Scientist: The target is a bacterial DUF503 domain-containing protein: MQVVACRITLHLADNHTLKGKRQVVQALTARLRNRFNVSVAEVDSHDLWQTATLGLAVVAPDGAQAQRTIEQVVHFIEDSVRGEGEVVDFQTEYMPGVL

The starting minibinder is: SEREKEIRKAIEALKELDRKLKEIHKKVREGFNAPIDVYKELEKKYKDKDKELFEIAKEGRMEVTDPASEANIGILRKIIYVQFRIHQLRELLA

This is the structural model for those sequences.
Amino acid sequence: MQVVACRITLHLADNHTLKGKRQVVQALTARLRNRFNVSVAEVDSHDLWQTATLGLAVVAPDGAQAQRTIEQVVHFIEDSVRGEGEVVDFQTEYMPGVL
Amino acid sequence: SEREKEIRKAIEALKELDRKLKEIHKKVREGFNAPIDVYKELEKKYKDKDKELFEIAKEGRMEVTDPASEANIGILRKIIYVQFRIHQLRELLA
């Protein structure tokens, strides 16, 4: 069993309010939960209008499957925000397999 | 041990490649400066030293020069792979 935490930073160039950012983030996280077996939340940059920082957790049978799921997740995020934002940073942490 | 030292060296090289790939990703997103030069620098650094890292840098350079290629997704995929490789090497030290 492999658990991977992902920190994903988005730049929302056309967003000019915190309310607008919240709407984008809430729609994106709902779509992520519906499309993938992941836990997701906004975890940083809450006071920034044009920056959203998402935390996401993946569970998979092994690291290779976790990697493939993460690729699909990041691609989906890029497609979902195209024209209004983009992924600007991405960091993973593979949790020790204690279970 | 000598093996542990070699593994730690490989981890540090992958961490550096991760930083450089993120720099390249930013350049591609901004449509600014040729990311080709950063990839060429990495190819020179890894040639005759680390075949895996050399091939990653070479593929990346080819992606950013090919108009049929989606360079942004290709770079993100490489970042994800590099971070997975760091994980695999860390498991060998555990």

Colleague: Nothing here is measured: the structures and all effects on binding are a model's predictions.

Scientist: The first trial makes the swaps p.Asn72His and p.Leu76Gly in the binder's second helix. What happens?

Colleague: Computed binding goes down. His72 keeps the hydrogen bond to target Glu78 and adds one to the backbone of target Val87, but Gly76 gives up leucine's contact with target Val74 and Glu78. Glycine probably leaves a hollow and loosens the helix, though the swaps aren't tested separately.

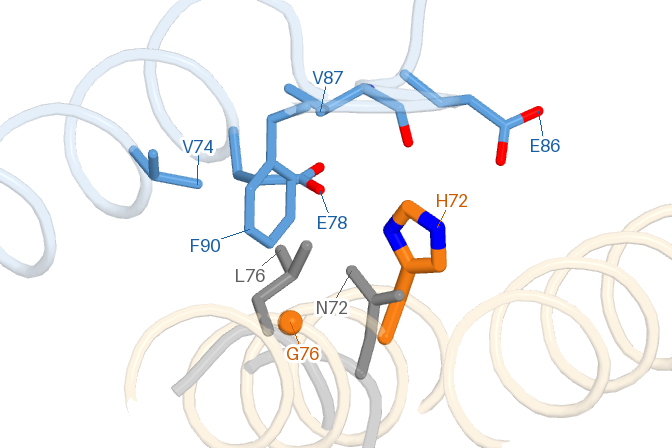
Swaps p.Asn72His and p.Leu76Gly near target Val74, Glu78 and Val87, with old side chains gray, new ones orange and target residues blue. These views use one predicted model apiece and draw its polar contacts as dashes; the text follows the consensus of the predictions, so the two can differ.

Scientist: What about p.Lys22Tyr, in the first helix, with p.Gln83Leu and p.Phe84Leu?

Colleague: Predicted binding is much weaker, and the binder can't be placed reliably. Lys22 had a salt bridge to target Asp89, Gln83 hydrogen-bonded to the target strand at Phe90 and Thr92, and Phe84 lay against target Gly63, Ala64, Gln67 and Tyr94. Any of those losses could matter.

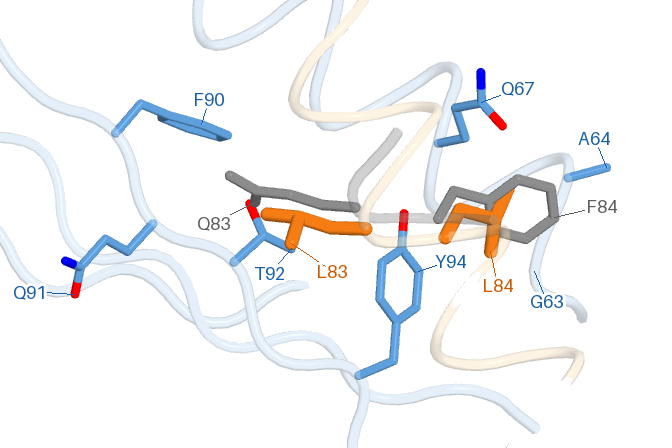
Swaps p.Gln83Leu and p.Phe84Leu near target Gln67, Phe90, Thr92 and Tyr94.

Scientist: And p.Ile80Trp with p.Gln83Phe?

Colleague: That scores far below the running best, with no dependable complex to inspect. Ile80 sat among target Ile70, Glu71, Val74 and Phe90, a largely hydrophobic patch. Two big rings a helical turn apart may simply not fit.

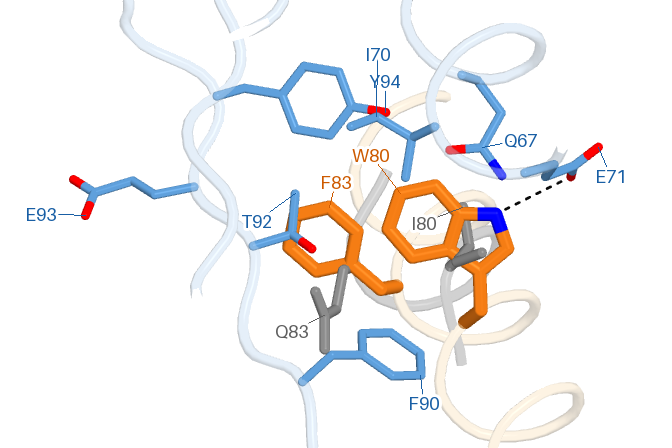
Swaps p.Ile80Trp and p.Gln83Phe near target Ile70, Glu71, Phe90 and Thr92.

Scientist: What does p.His25Asp do in the first helix?

Colleague: Computed binding holds about level. Histidine and aspartate both only graze target Val87 and Val88, so there seems little to lose. The starting design remains the running best.

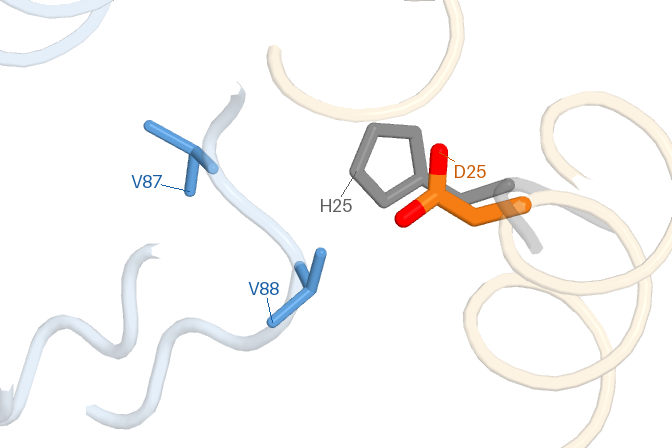
Swap p.His25Asp beside target Val87 and Val88.

Scientist: Next come p.Ile80His, p.Gln83Arg and p.Phe84Tyr together.

Colleague: They score about the same and aren't kept. His80 stays against target Ile70 and Phe90 and hydrogen-bonds to Gln67 and Tyr94, while Tyr84 adds a bond to the backbone of target Ala64. However, Arg83 loses glutamine's bonds to target Thr92, and binder Lys22 lets go. Gains and losses may cancel.

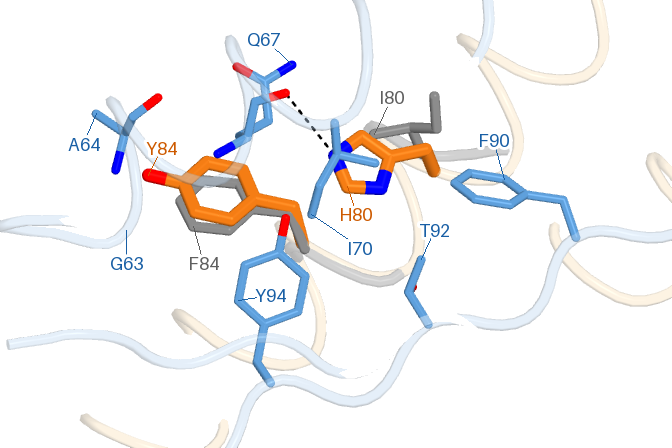
Swaps p.Ile80His and p.Phe84Tyr near target Ala64, Gln67, Ile70 and Tyr94.

Scientist: How about shortening two arginines, with p.Arg29Ala and p.Arg77Ser?

Colleague: Predicted binding is essentially unchanged, so the arginines stay. Ala29 loses the salt bridge to target Glu86, while Ser77 replaces arginine's contact with target Glu71 with hydrogen bonds to Glu71 and His75. Either the effects offset each other, or neither arginine matters much.

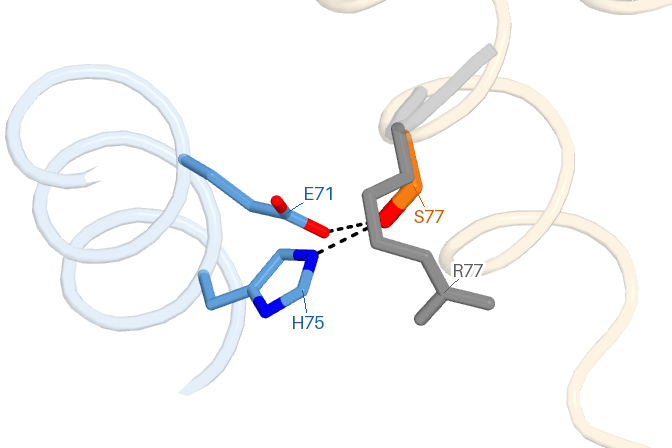
Swap p.Arg77Ser beside target Glu71 and His75.

Scientist: What comes of p.Gln83Ala with p.His87Phe?

Colleague: The modelled interface improves, making this the running best. Phe87 rests against target Gln2 and Tyr94, where histidine hydrogen-bonded to the former and touched the latter. Ala83 gives up glutamine's hydrogen bonds, and binder Lys22 loses its contacts too. Perhaps a more hydrophobic ring beside target Tyr94 outweighs all that, but neither swap is isolated.

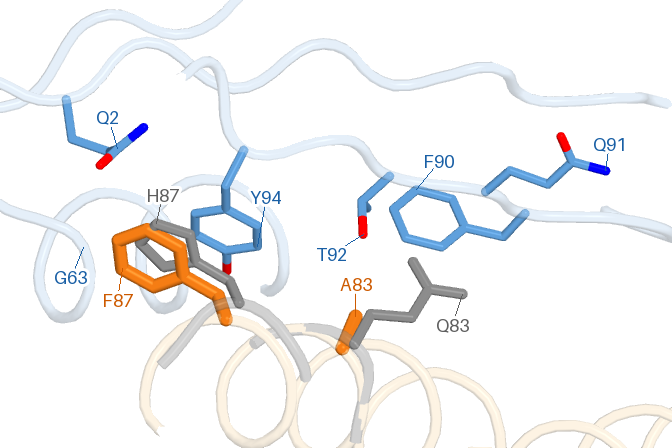
Swaps p.Gln83Ala and p.His87Phe near target Gln2, Thr92 and Tyr94.

Scientist: On that design, what does p.Phe84Arg do?

Colleague: Computed binding goes down sharply. Arginine reaches the same target residues, Gly63, Ala64, Gln67 and Tyr94, and even hydrogen-bonds to Gln67, so the contacts alone don't explain it. I infer that this uncharged surface suits a flat ring better than a flexible, charged chain.

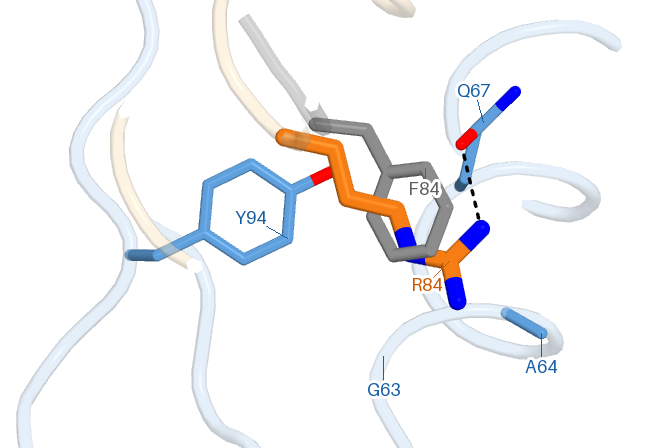
Swap p.Phe84Arg against target Gly63, Ala64, Gln67 and Tyr94.

Scientist: And p.Ile80His, this time with p.Tyr81Ile?

Colleague: The design scores far below the running best, and its placement becomes uncertain. Ile80 filled the hydrophobic patch, whereas Tyr81 only brushed target Gln67. Histidine at 80 was tolerated with different neighbours, so its effect may depend on context, or Ile81 may be responsible.

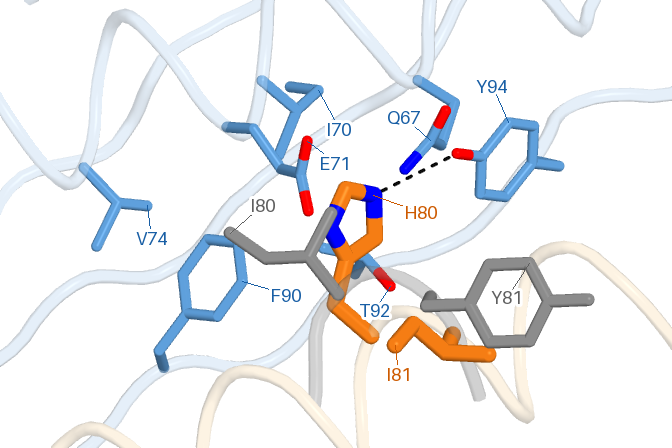
Swaps p.Ile80His and p.Tyr81Ile near target Gln67, Ile70, Val74 and Phe90.

Scientist: The next trial pairs p.His25Arg with p.Arg77Lys.

Colleague: The modelled interface deteriorates badly. Arg25 keeps the bond to the backbone of target Val87 that histidine makes in the running best, and gains a salt bridge to target Glu78. It leaves target Val88, though, and binder Arg29 no longer leans on target Glu86. Lys77 still touches target Glu71. These modest shifts don't account for so large a drop.

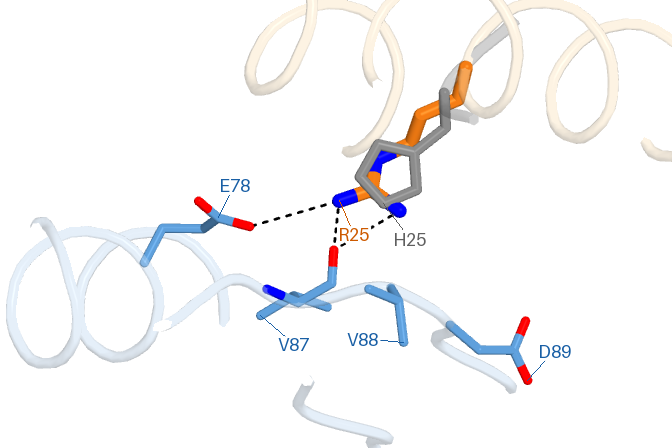
Swap p.His25Arg near target Glu78, Val87 and Val88.

Scientist: What about p.Phe84Val alone?

Colleague: Predicted binding is far weaker, with no trustworthy arrangement of the two chains. Valine is hydrophobic, but probably too short to span the target surface from Gly63 to Tyr94 as the ring does. Its branching also suits helices poorly.

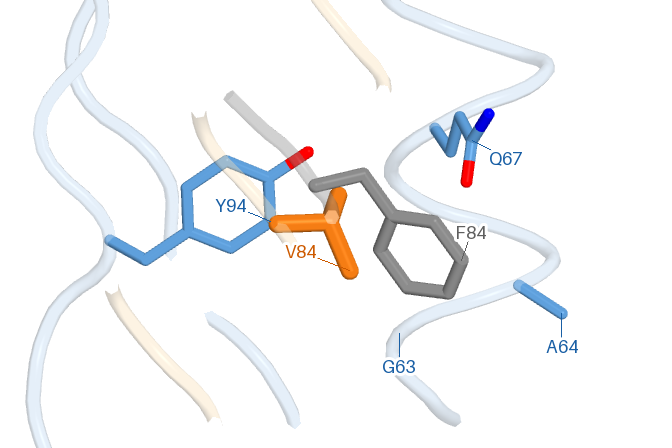
Swap p.Phe84Val beside target Gly63, Ala64, Gln67 and Tyr94.

Scientist: And p.Asn72Gly with p.Ala83Tyr?

Colleague: Computed binding goes down steeply, and again the docking is unreliable. Glycine can't make Asn72's hydrogen bond to target Glu78, and tyrosine may crowd the target strand near Thr92, which alanine just reached. Either could contribute.

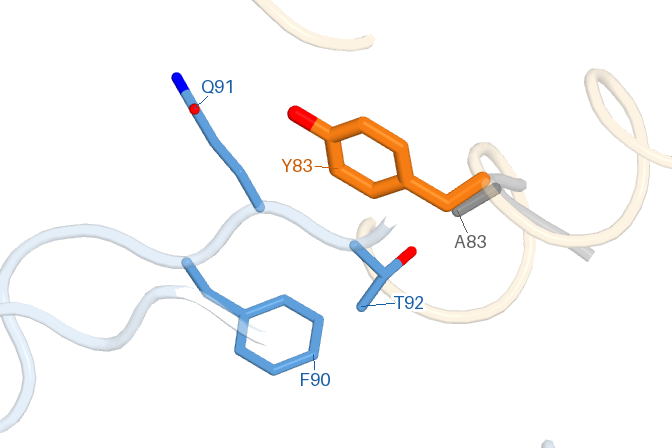
Swap p.Ala83Tyr beside target Phe90, Gln91 and Thr92.

Scientist: How does p.Ile73Tyr fare?

Colleague: It scores above the running best and takes its place. Isoleucine touched target His75 and Glu78; tyrosine lies against Val74 and His75 and hydrogen-bonds to the backbone of Glu71. A ring with a polar tip seems well matched to this partly polar helix face. Binder Glu70 and Asn72 also gain hydrogen bonds.

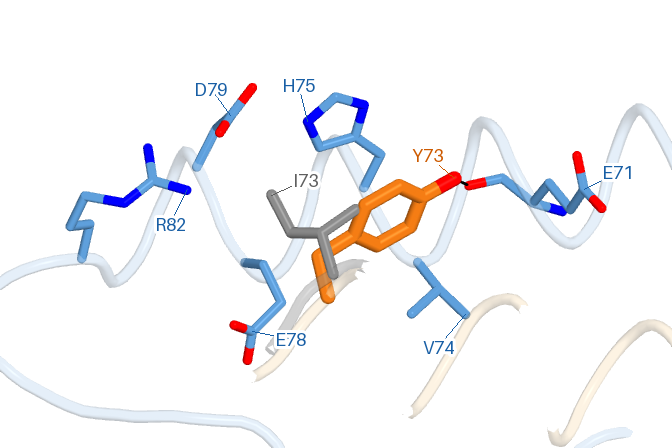
Swap p.Ile73Tyr near target Glu71, Val74 and His75.

Scientist: Now p.Tyr73His, p.Ile80Met and p.Phe84Val?

Colleague: Predicted binding is much weaker. His73 trades the bond to target Glu71 for one to Glu78, Met80 loses target Ile70, and Val84 misses target Gly63 and Ala64. Valine was damaging alone, so it may explain much of this.

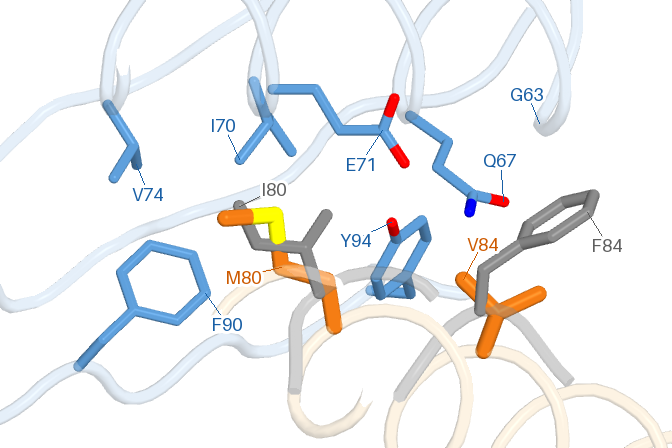
Swaps p.Ile80Met and p.Phe84Val near target Gly63, Ile70, Phe90 and Tyr94.

Scientist: What does p.Tyr81Arg do?

Colleague: The modelled interface deteriorates. Where tyrosine skimmed target Gln67, arginine forms a salt bridge with target Glu71, while binder Asn72 loses its bond to the backbone of target Val87. The cause is unclear, though salt bridges often gain little because both partners must shed water.

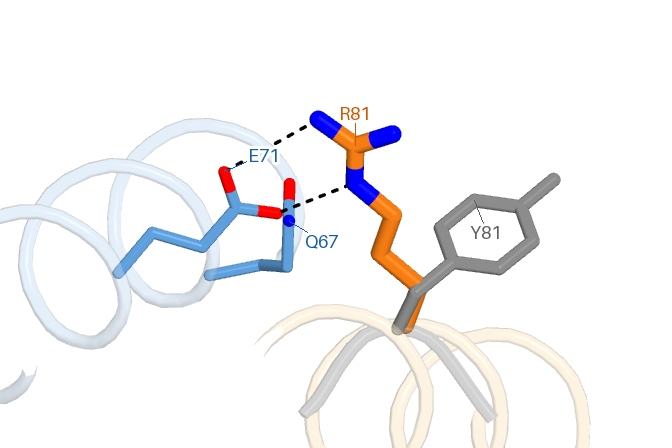
Swap p.Tyr81Arg beside target Gln67 and Glu71.

Scientist: And p.Tyr73Arg with p.Leu76Tyr?

Colleague: That pair scores far below the running best. Arg73 keeps target His75 but loses Val74 and the backbone bond to Glu71. Tyr76 reaches target Phe90 and hydrogen-bonds to Glu78, but abandons leucine's contact with Val87. Losing the ring at 73 and adding bulk at 76 could both hurt.

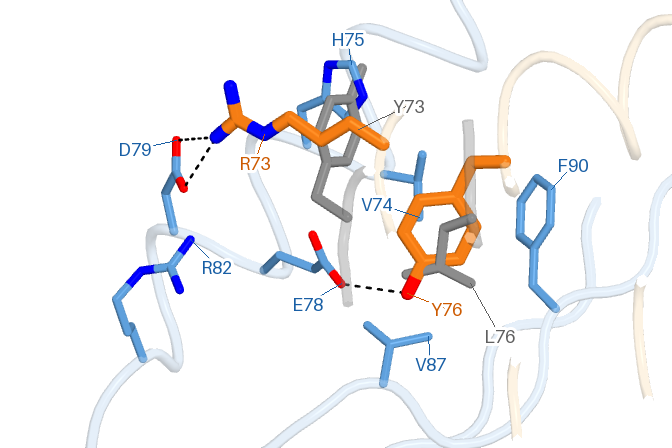
Swaps p.Tyr73Arg and p.Leu76Tyr near target Val74, His75, Glu78 and Phe90.

Scientist: What follows from p.Ala83Gln with p.Phe84Tyr?

Colleague: Computed binding goes up, and both swaps join the running best. Unlike alanine, the restored glutamine hydrogen-bonds to the backbone of target Phe90 and Thr92 and to Thr92's side chain. Tyr84 keeps the ring contacts and bonds to the backbone of target Ala64. Binder Arg29 and Asn33 also engage target Glu86, although Asn72 loses its bonds. Either swap could supply the gain.

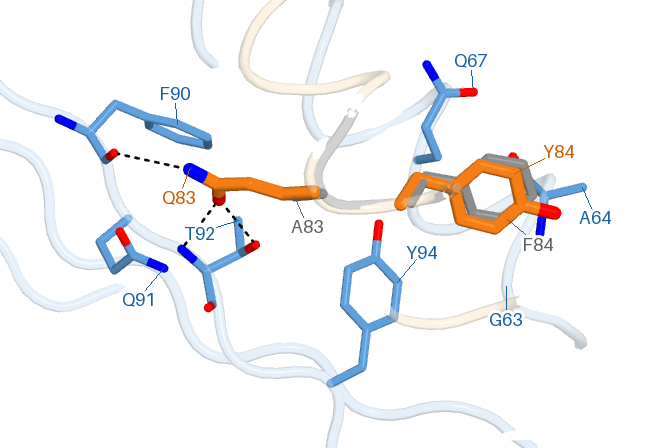
Swaps p.Ala83Gln and p.Phe84Tyr near target Ala64, Phe90, Thr92 and Tyr94.

Scientist: And p.Pro35Ile, p.Met62Lys and p.Arg77Lys?

Colleague: Predicted binding is stronger, so these carry forward. The contacts don't show why: binder positions 35 and 62 make no lasting target contact before or after, Lys77 touches target Glu71 without arginine's salt bridge, and binder Tyr84 loses its bond to target Ala64. The benefit might lie within the binder's own fold.

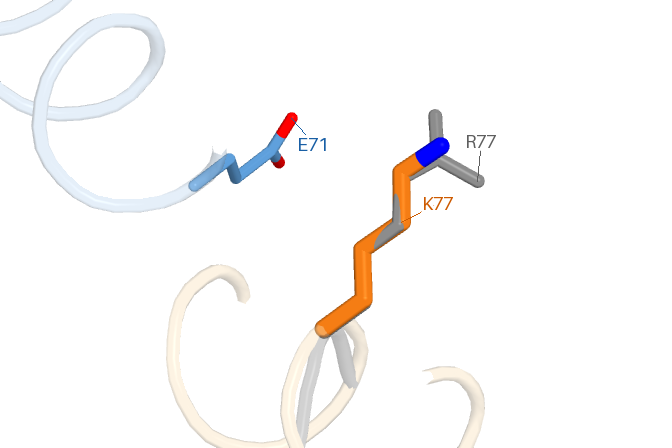
Swap p.Arg77Lys beside target Glu71.

Scientist: Which design is best overall?

Colleague: That last one, which scores far above the start and has a confidently modelled interface. It carries p.Pro35Ile, p.Met62Lys, p.Ile73Tyr, p.Arg77Lys, p.Phe84Tyr and p.His87Phe: SEREKEIRKAIEALKELDRKLKEIHKKVREGFNAIIDVYKELEKKYKDKDKELFEIAKEGRKEVTDPASEANYGILKKIIYVQYRIFQLRELLA

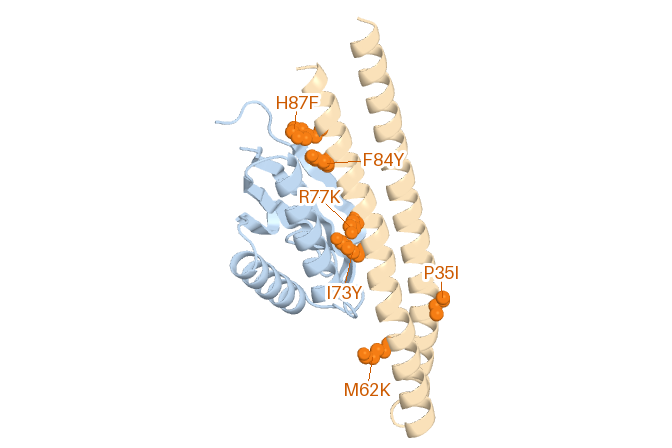
The final complex, with the target pale blue, the binder pale orange and side chains that differ from the start as orange spheres.

Scientist: So what does this target want from a binder?

Colleague: The predictions favor a second helix that covers the target's helix and neighbouring strand. The clearest preferences are an aromatic ring at binder position 84, spanning target Gly63, Ala64, Gln67 and Tyr94, and tyrosine at 73, against target Val74 and His75.

With less direct support, they favor medium-sized hydrophobic residues, Leu76 and Ile80, around target Val74, Gln83 bonding to the target strand, and Phe87 beside target Tyr94. Around this core, binder Arg29, Lys40 and Asp66 pair with target Glu86, Asp14 and Arg82, though their individual worth is unknown.

Avoid valine or arginine at 84 and arginine at 81. Be wary of glycine at 72 or 76 and bulky hydrophobic residues at 83, which appear only in combinations that score lower. An extra salt bridge or hydrogen bond doesn't by itself mean stronger predicted binding; the fit of the side chain seems to matter more.